Fitting a Helical Minibinder to an SMP-30/Gluconolactonase/LRE Family Protein

A site built largely from loops, with greasy side chains lying among charged ones, poses a chemical problem: a binder must cover the nonpolar surface without stripping water from polar groups that it cannot pair. Such a site was the subject here, on an SMP-30/gluconolactonase/LRE family protein from Eubacteriales. All structures and outcomes below were model predictions, and none was checked by experiment.

Target sequence: MDNLIFFVPKYEELFLKDASFEKLATGFSFSEGPVWDIAKNCLYFTDFANDIIYKWSKKEGSVPYRTAANRPIGLSLSYDGRIISTESSAHRIAYADEKKSELIVGFYQGKRFNSPNDVVAKSDGSIWFTDPYSTALGAKKELYMDGVYRISQTGEVTLVTGELGRPNGLAFTPDESCLYVNDTNLQQIFKINLFEDGSFGELKLFATLDPSYGDGAPDGMKVDVAGNVWVTGPGGLWVITPDGIPAAVLRTPELVGNFCFGGPENRMLFIAACSSLYAYPVAISGIIPKQKGNDHAKSDL

Starting binder, 71 residues: NYHLLKHELNFLIFELKYLILKFNEASEEFKKSDDPEKNKELLEKMIELLERMIVVIKEMIKIIKKMIELQ

Structure prediction before any mutation:
Amino acid sequence: MDNLIFFVPKYEELFLKDASFEKLATGFSFSEGPVWDIAKNCLYFTDFANDIIYKWSKKEGSVPYRTAANRPIGLSLSYDGRIISTESSAHRIAYADEKKSELIVGFYQGKRFNSPNDVVAKSDGSIWFTDPYSTALGAKKELYMDGVYRISQTGEVTLVTGELGRPNGLAFTPDESCLYVNDTNLQQIFKINLFEDGSFGELKLFATLDPSYGDGAPDGMKVDVAGNVWVTGPGGLWVITPDGIPAAVLRTPELVGNFCFGGPENRMLFIAACSSLYAYPVAISGIIPKQKGNDHAKSDL
Amino acid sequence: NYHLLKHELNFLIFELKYLILKFNEASEEFKKSDDPEKNKELLEKMIELLERMIVVIKEMIKIIKKMIELQ
Repeated sequence: MDNLIFFVPKYEELFLKDASFEKLATGFSFSEGPVWDIAKNCLYFTDFANDIIYKWSKKEGSVPYRTAANRPIGLSLSYDGRIISTESSAHRIAYADEKKSELIVGFYQGKRFNSPNDVVAKSDGSIWFTDPYSTALGAKKELYMDGVYRISQTGEVTLVTGELGRPNGLAFTPDESCLYVNDTNLQQIFKINLFEDGSFGELKLFATLDPSYGDGAPDGMKVDVAGNVWVTGPGGLWVITPDGIPAAVLRTPELVGNFCFGGPENRMLFIAACSSLYAYPVAISGIIPKQKGNDHAKSDL
Repeated sequence: NYHLLKHELNFLIFELKYLILKFNEASEEFKKSDDPEKNKELLEKMIELLERMIVVIKEMIKIIKKMIELQ
């Protein structure tokens, strides 16, 4: 475990003693937004600087899936298996396939989004995303907050919070009673309680990452079946207990933008790290999203 | 702090790569086009992309200067 730092010794149980990084593919400008499709047994991920969605599988390796993809950053999957994409240069959330996009939303109260960055689907069919400003896109800012939004299954857009300076990764707890969202600039992860009536609690500090551990900041974020938060940060991937206590750091070969759980038993980390895509096996599964064809056998949380 | 500045610098480097990609695409389309109105639109797009690159580069310079101060 030469690449692991443990702050909480029990958390050694989440890792495998002889695990190592496997470089699956390389030559990307900035790999991002990986999502595992259990039904198709493949990974989708982005290279936003090259404006491409890639597909990776063990059989075929990494192949272009969609080009001219409107600067996709984050990806998620809908229940019916469609790719949900943050099309940041088009200021929107869209379904994407090999040839085209289908608009989901582009506006909040008649004002265009800044540049959507990351996105996650909830089991009720709602889609949640972060909308920080991008200097490179140069678009006139119409929304004066860098918001976190929910899209209902009927297309209604609700502001979840506008209090963050650079909202980035987001993920639900296993029971979907809380949303985690991070702020890249603060080195912090926040928590928002979600109530059954559709209302939101206050934004609460959950954890702060120590920048002395190296390069990196909160970007991609996921939750495992035990409720631990996995997030990019200084030095690599951080594991944080459900109580907000930093528990481990997995030191990575390159700076990580995002990652996901996938592969056999959903216990493989697929790590989008600058020029490369890596795989790293772990001893715990990520949350398995509800999806057509896998929602009756593997969703017993 | 220095690590956050370095992270932001790396992000801006990749934002610049995206703008260069879009400029090169417009330039290649311009080379292939014989339509004066399309050519004007492509040249205007190329100018806009260059202006965005200048903004990104100026921000990179500010960050590098702050990183130098922290040495």

Each round mutated the parent sequence, meaning the best design so far. The first parent had no reliably modelled position on the target.

Round 1 introduced F14→Y + Y18→Q in the binder's first helix and R52→L + E59→T in its second. On this prediction, the set would make binding weaker. Neither design docked convincingly, so no contact explained the loss, and the mutations were dropped.

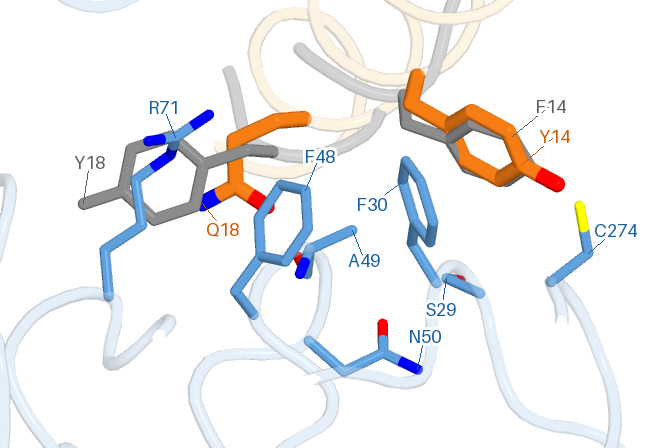
F14→Y and Y18→Q near target F30, F48 and R71, with old side chains in gray, new ones in orange and target residues in blue. Throughout, dashed lines are the polar contacts of just the one model drawn; the discussion ignores those that don't recur across predictions.

Round 2 tried L21→F in the first helix, and predicted affinity stood below the parent's. The larger, aromatic side chain left the binding mode unresolved, and leucine stayed.

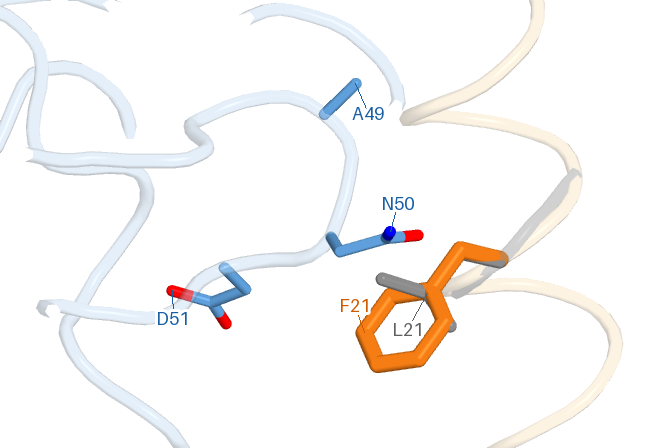
L21→F beside target A49, N50 and D51.

Round 3 made H7→Y, also in the first helix, and brought a large gain in predicted affinity. The binder now had a well-defined placement, in which Y7 lay against target T184, G216, A217 and L255 and hydrogen-bonded to target D219. Tyrosine reaches farther than histidine, and its pairing of a broad ring with a terminal hydroxyl probably suited a surface ending in a carboxylate. This variant became the parent.

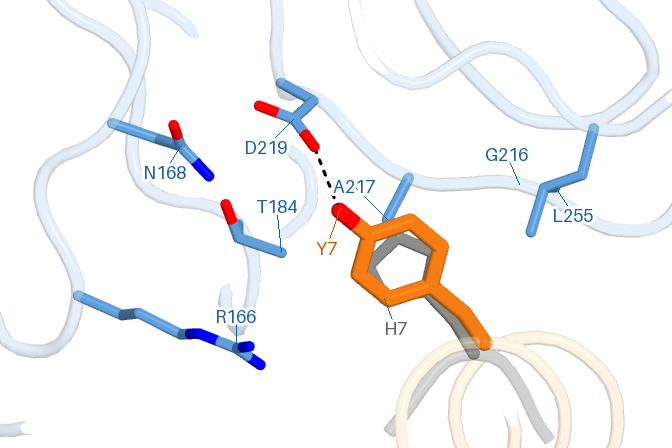
H7→Y among target T184, G216, A217, D219 and L255.

Round 4 tested E15→L in the first helix, and the computed strength of binding shrank sharply. Glutamate had formed a salt bridge with target R71 and hydrogen bonds to target S134 and the backbone of A136. Leucine offered only nonpolar contact, with target F48, A136 and L137. Binder R52 reached the backbone of target L137 but also came close to the like-charged R71, while binder K17 lost target S29. Leaving the target arginine without a partner was a likely cost, and the mutation was discarded.

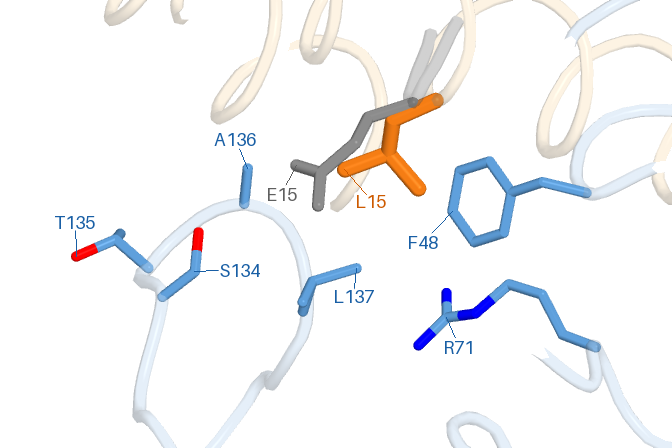
E15→L with target F48, R71, S134, A136 and L137.

For E15→T, in round 5, the model expected binding to hold about steady. Threonine gave up the salt bridge and glutamate's other contacts but hydrogen-bonded to target R71. Binder Y18 gained contact with target S89, although a few contacts elsewhere lapsed. A small polar partner for the arginine apparently sufficed, but with no clear gain the parent kept E15.

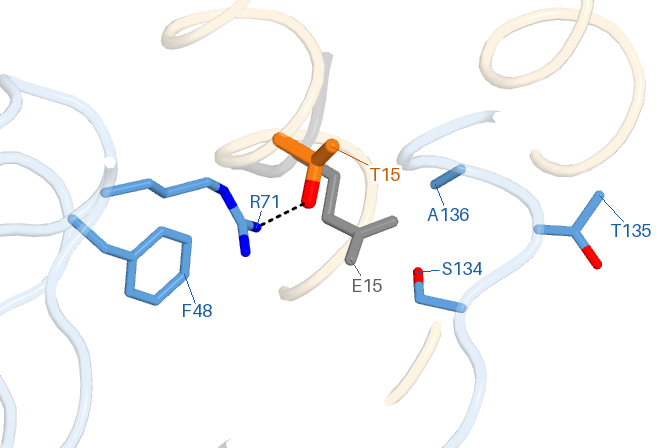
E15→T with target R71, S134 and A136.

Round 6 tried E15→Q, which on this prediction would make binding much weaker. Glutamine keeps the shape of glutamate without its charge, and the binder no longer settled into a trustworthy position. Lost charge could not be the whole explanation, since neutral threonine had been tolerated, and the contacts left the difference unexplained. E15 again remained.

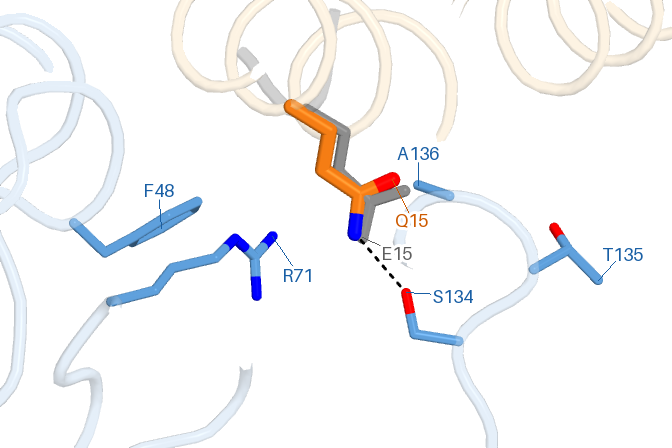
E15→Q with target F48, R71 and S134.

After L19→F in round 7, modelled affinity stood below that of the parent. Leucine, in the first helix, had rested on target A136, and phenylalanine reached L137 as well. However, binder E15 lost its hydrogen bond to target S134, and binder K17 lost its hold on target S29. The bulkier ring may have shifted the helix, and it was not kept.

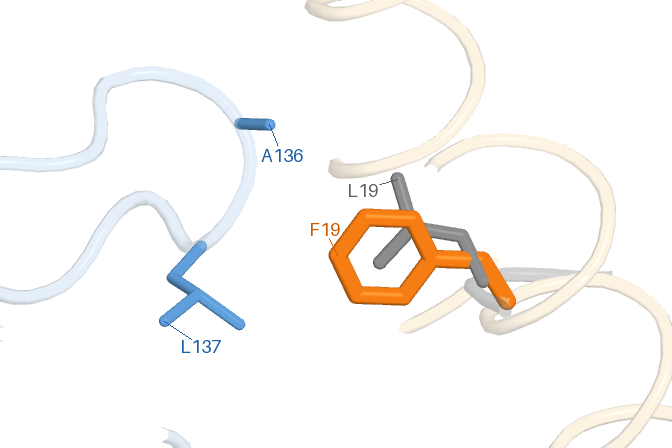
L19→F beside target A136 and L137.

Round 8 made N10→L in the first helix, for a gain in predicted affinity. Asparagine had only grazed target F30, L255 and C274, whereas leucine sat against L255. A hydrocarbon side chain plausibly suited this nonpolar patch better than an amide, which must shed water to enter it. L10 was carried forward.

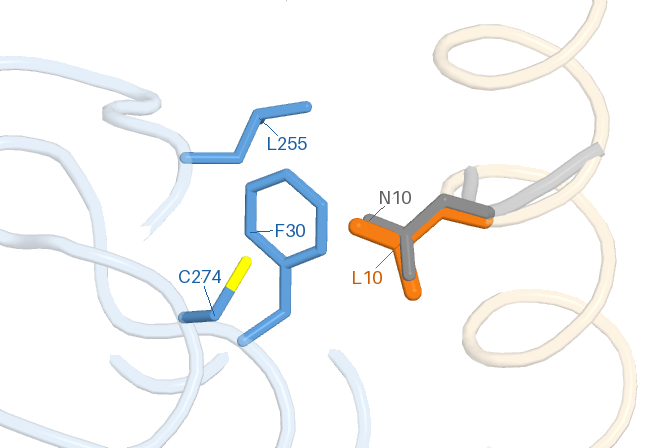
N10→L facing target F30, L255 and C274.

Round 9 combined E8→A + F14→W + E15→A + K17→N, all in the first helix, and the computed strength of binding shrank greatly. In the parent, E8 and E15 had formed salt bridges with target R166 and R71, respectively. F14 had covered target S29, F30, F48 and A49, and K17 had touched S29 and A49. The variant had no dependable docking. Removing the acids and enlarging the ring were both possible causes, but they could not be separated, and the set was dropped.

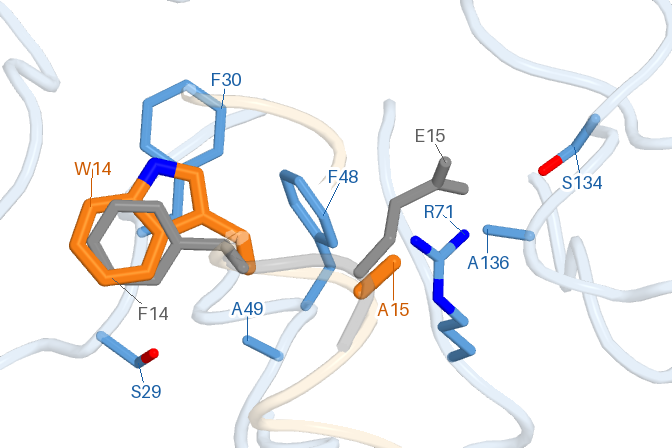
F14→W and E15→A with target F30, F48, R71 and S134.

For F14→N alone, in round 10, the model expected binding to rise. Asparagine met the same target residues as phenylalanine had, S29, F30, F48 and A49, so the contacts did not account for the improvement. A smaller side chain may have fitted more comfortably, an idea consistent with, though not proved by, the losses in sets containing Y14 or W14. N14 joined the parent.

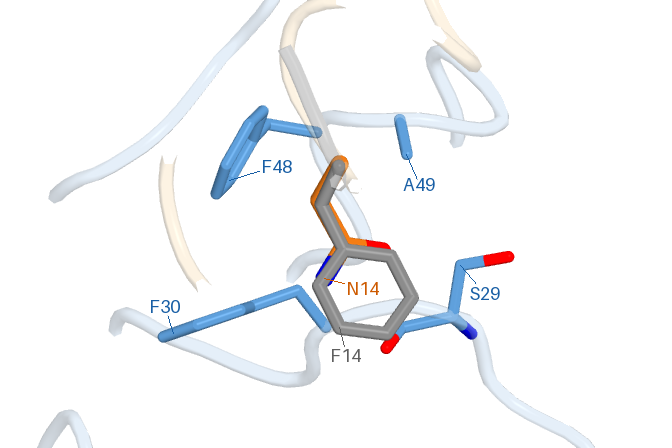
F14→N against target S29, F30, F48 and A49.

Round 11 introduced E8→Q + E15→D + K17→R + Y18→I, which on this prediction would make binding far weaker. K17 had by then only brushed the target, but E8 and E15 still paired with the target arginines. Y18 had lain across target A49, D51, R71 and S89, with a hydrogen bond to S89. The variant could not be placed with confidence. Losing the E8 charge or the Y18 ring might have mattered, though neither was isolated, and the parent was unchanged.

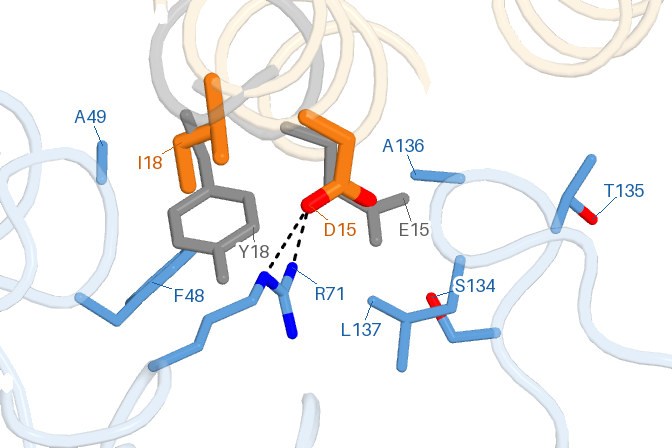
Y18→I and E15→D with target F48, A49, R71 and A136.

Round 12 combined H3→G + F11→I + E15→D + R52→N, and predicted affinity stood above the parent's. Near the start of the first helix, glycine surrendered histidine's hydrogen bonds to target D215. I11 kept contact with target F30 but not F48. D15 retained the salt bridge to target R71 and contact with A136, without glutamate's hydrogen bonds. On the second helix, N52 bonded to the target backbone at L137, where R52 had used T135 and A136.

Binder L12, L19 and V56 also lost contacts, so the gain was not explained by a richer interface. No single mutation could be credited, although aspartate at position 15 was evidently compatible with a favorable prediction. All four were carried forward.

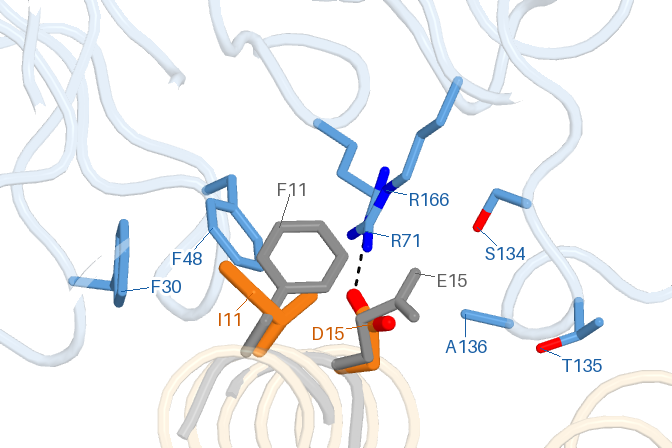
E15→D and F11→I with target F30, F48, R71 and A136.

Round 13 tested Y18→F, with predicted affinity near parity. The ring still covered target A49, D51, R71 and S89. The hydrogen bond to S89 disappeared, while binder L19 regained target A136. The hydroxyl therefore seemed dispensable, but the parent kept Y18.

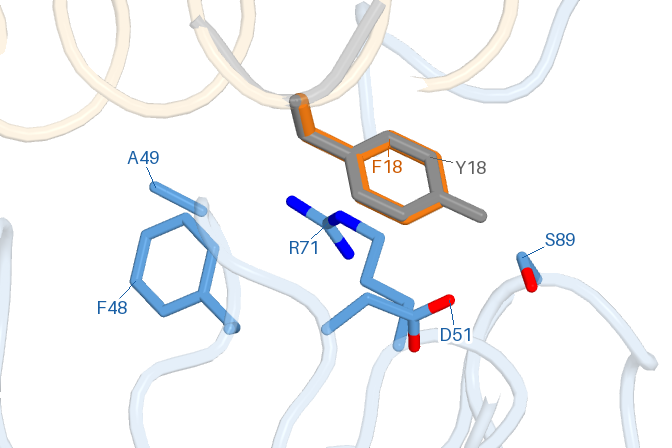
Y18→F over target A49, D51, R71 and S89.

For L10→V, in round 14, the computed strength of binding persisted at about the same level. Leucine had by now spanned target F30, L255 and C274, while the shorter valine reached only F30. Binder L12, L19 and N52 gained contacts with target T135 or A136, perhaps offsetting the loss. L10 was retained.

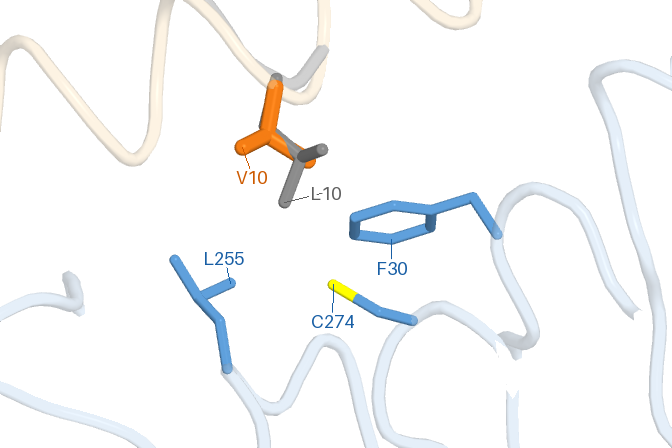
L10→V facing target F30, L255 and C274.

The best design overall was thus that of round 12, carrying H3→G + H7→Y + N10→L + F11→I + F14→N + E15→D + R52→N. It had a confidently modelled interface and was predicted to bind far better than the starting design.

Final sequence: NYGLLKYELLILINDLKYLILKFNEASEEFKKSDDPEKNKELLEKMIELLENMIVVIKEMIKIIKKMIELQ

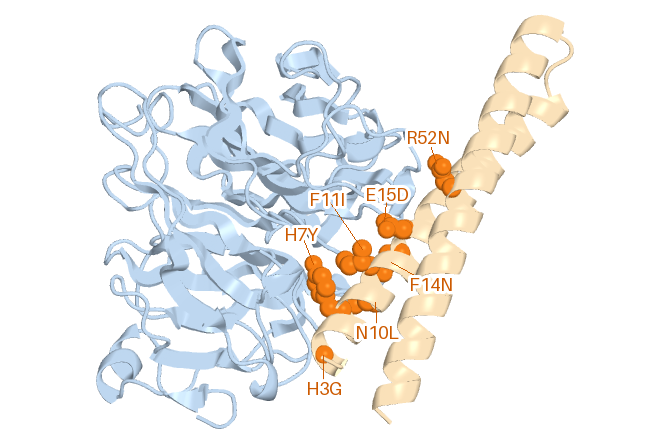
The final complex, with the target in pale blue, the binder in pale orange and side chains that differ from the start as orange spheres.

For this target, the predictions favored an interface carried by the binder's first helix. The best-supported choices were tyrosine at position 7, reaching target D219, an aliphatic residue at 10, near target F30 and L255, and asparagine rather than phenylalanine at 14. Position 15 called for an acid or threonine to partner target R71, and either tyrosine or phenylalanine served at 18. Binder E8, K6 and K22 formed salt bridges with target R166, D215 and D51, respectively, while binder N52, V55 and V56 met the target at T135 to L137, though none of these was tested alone.

The predictions disfavored leucine or glutamine at binder position 15 and phenylalanine at 19 or, in a still undocked binder, at 21. Both sets that removed the charge of E8 also fared badly, with the cause unresolved. Throughout, the model appeared to reward side chains matched to their surroundings more than added bulk or extra contacts.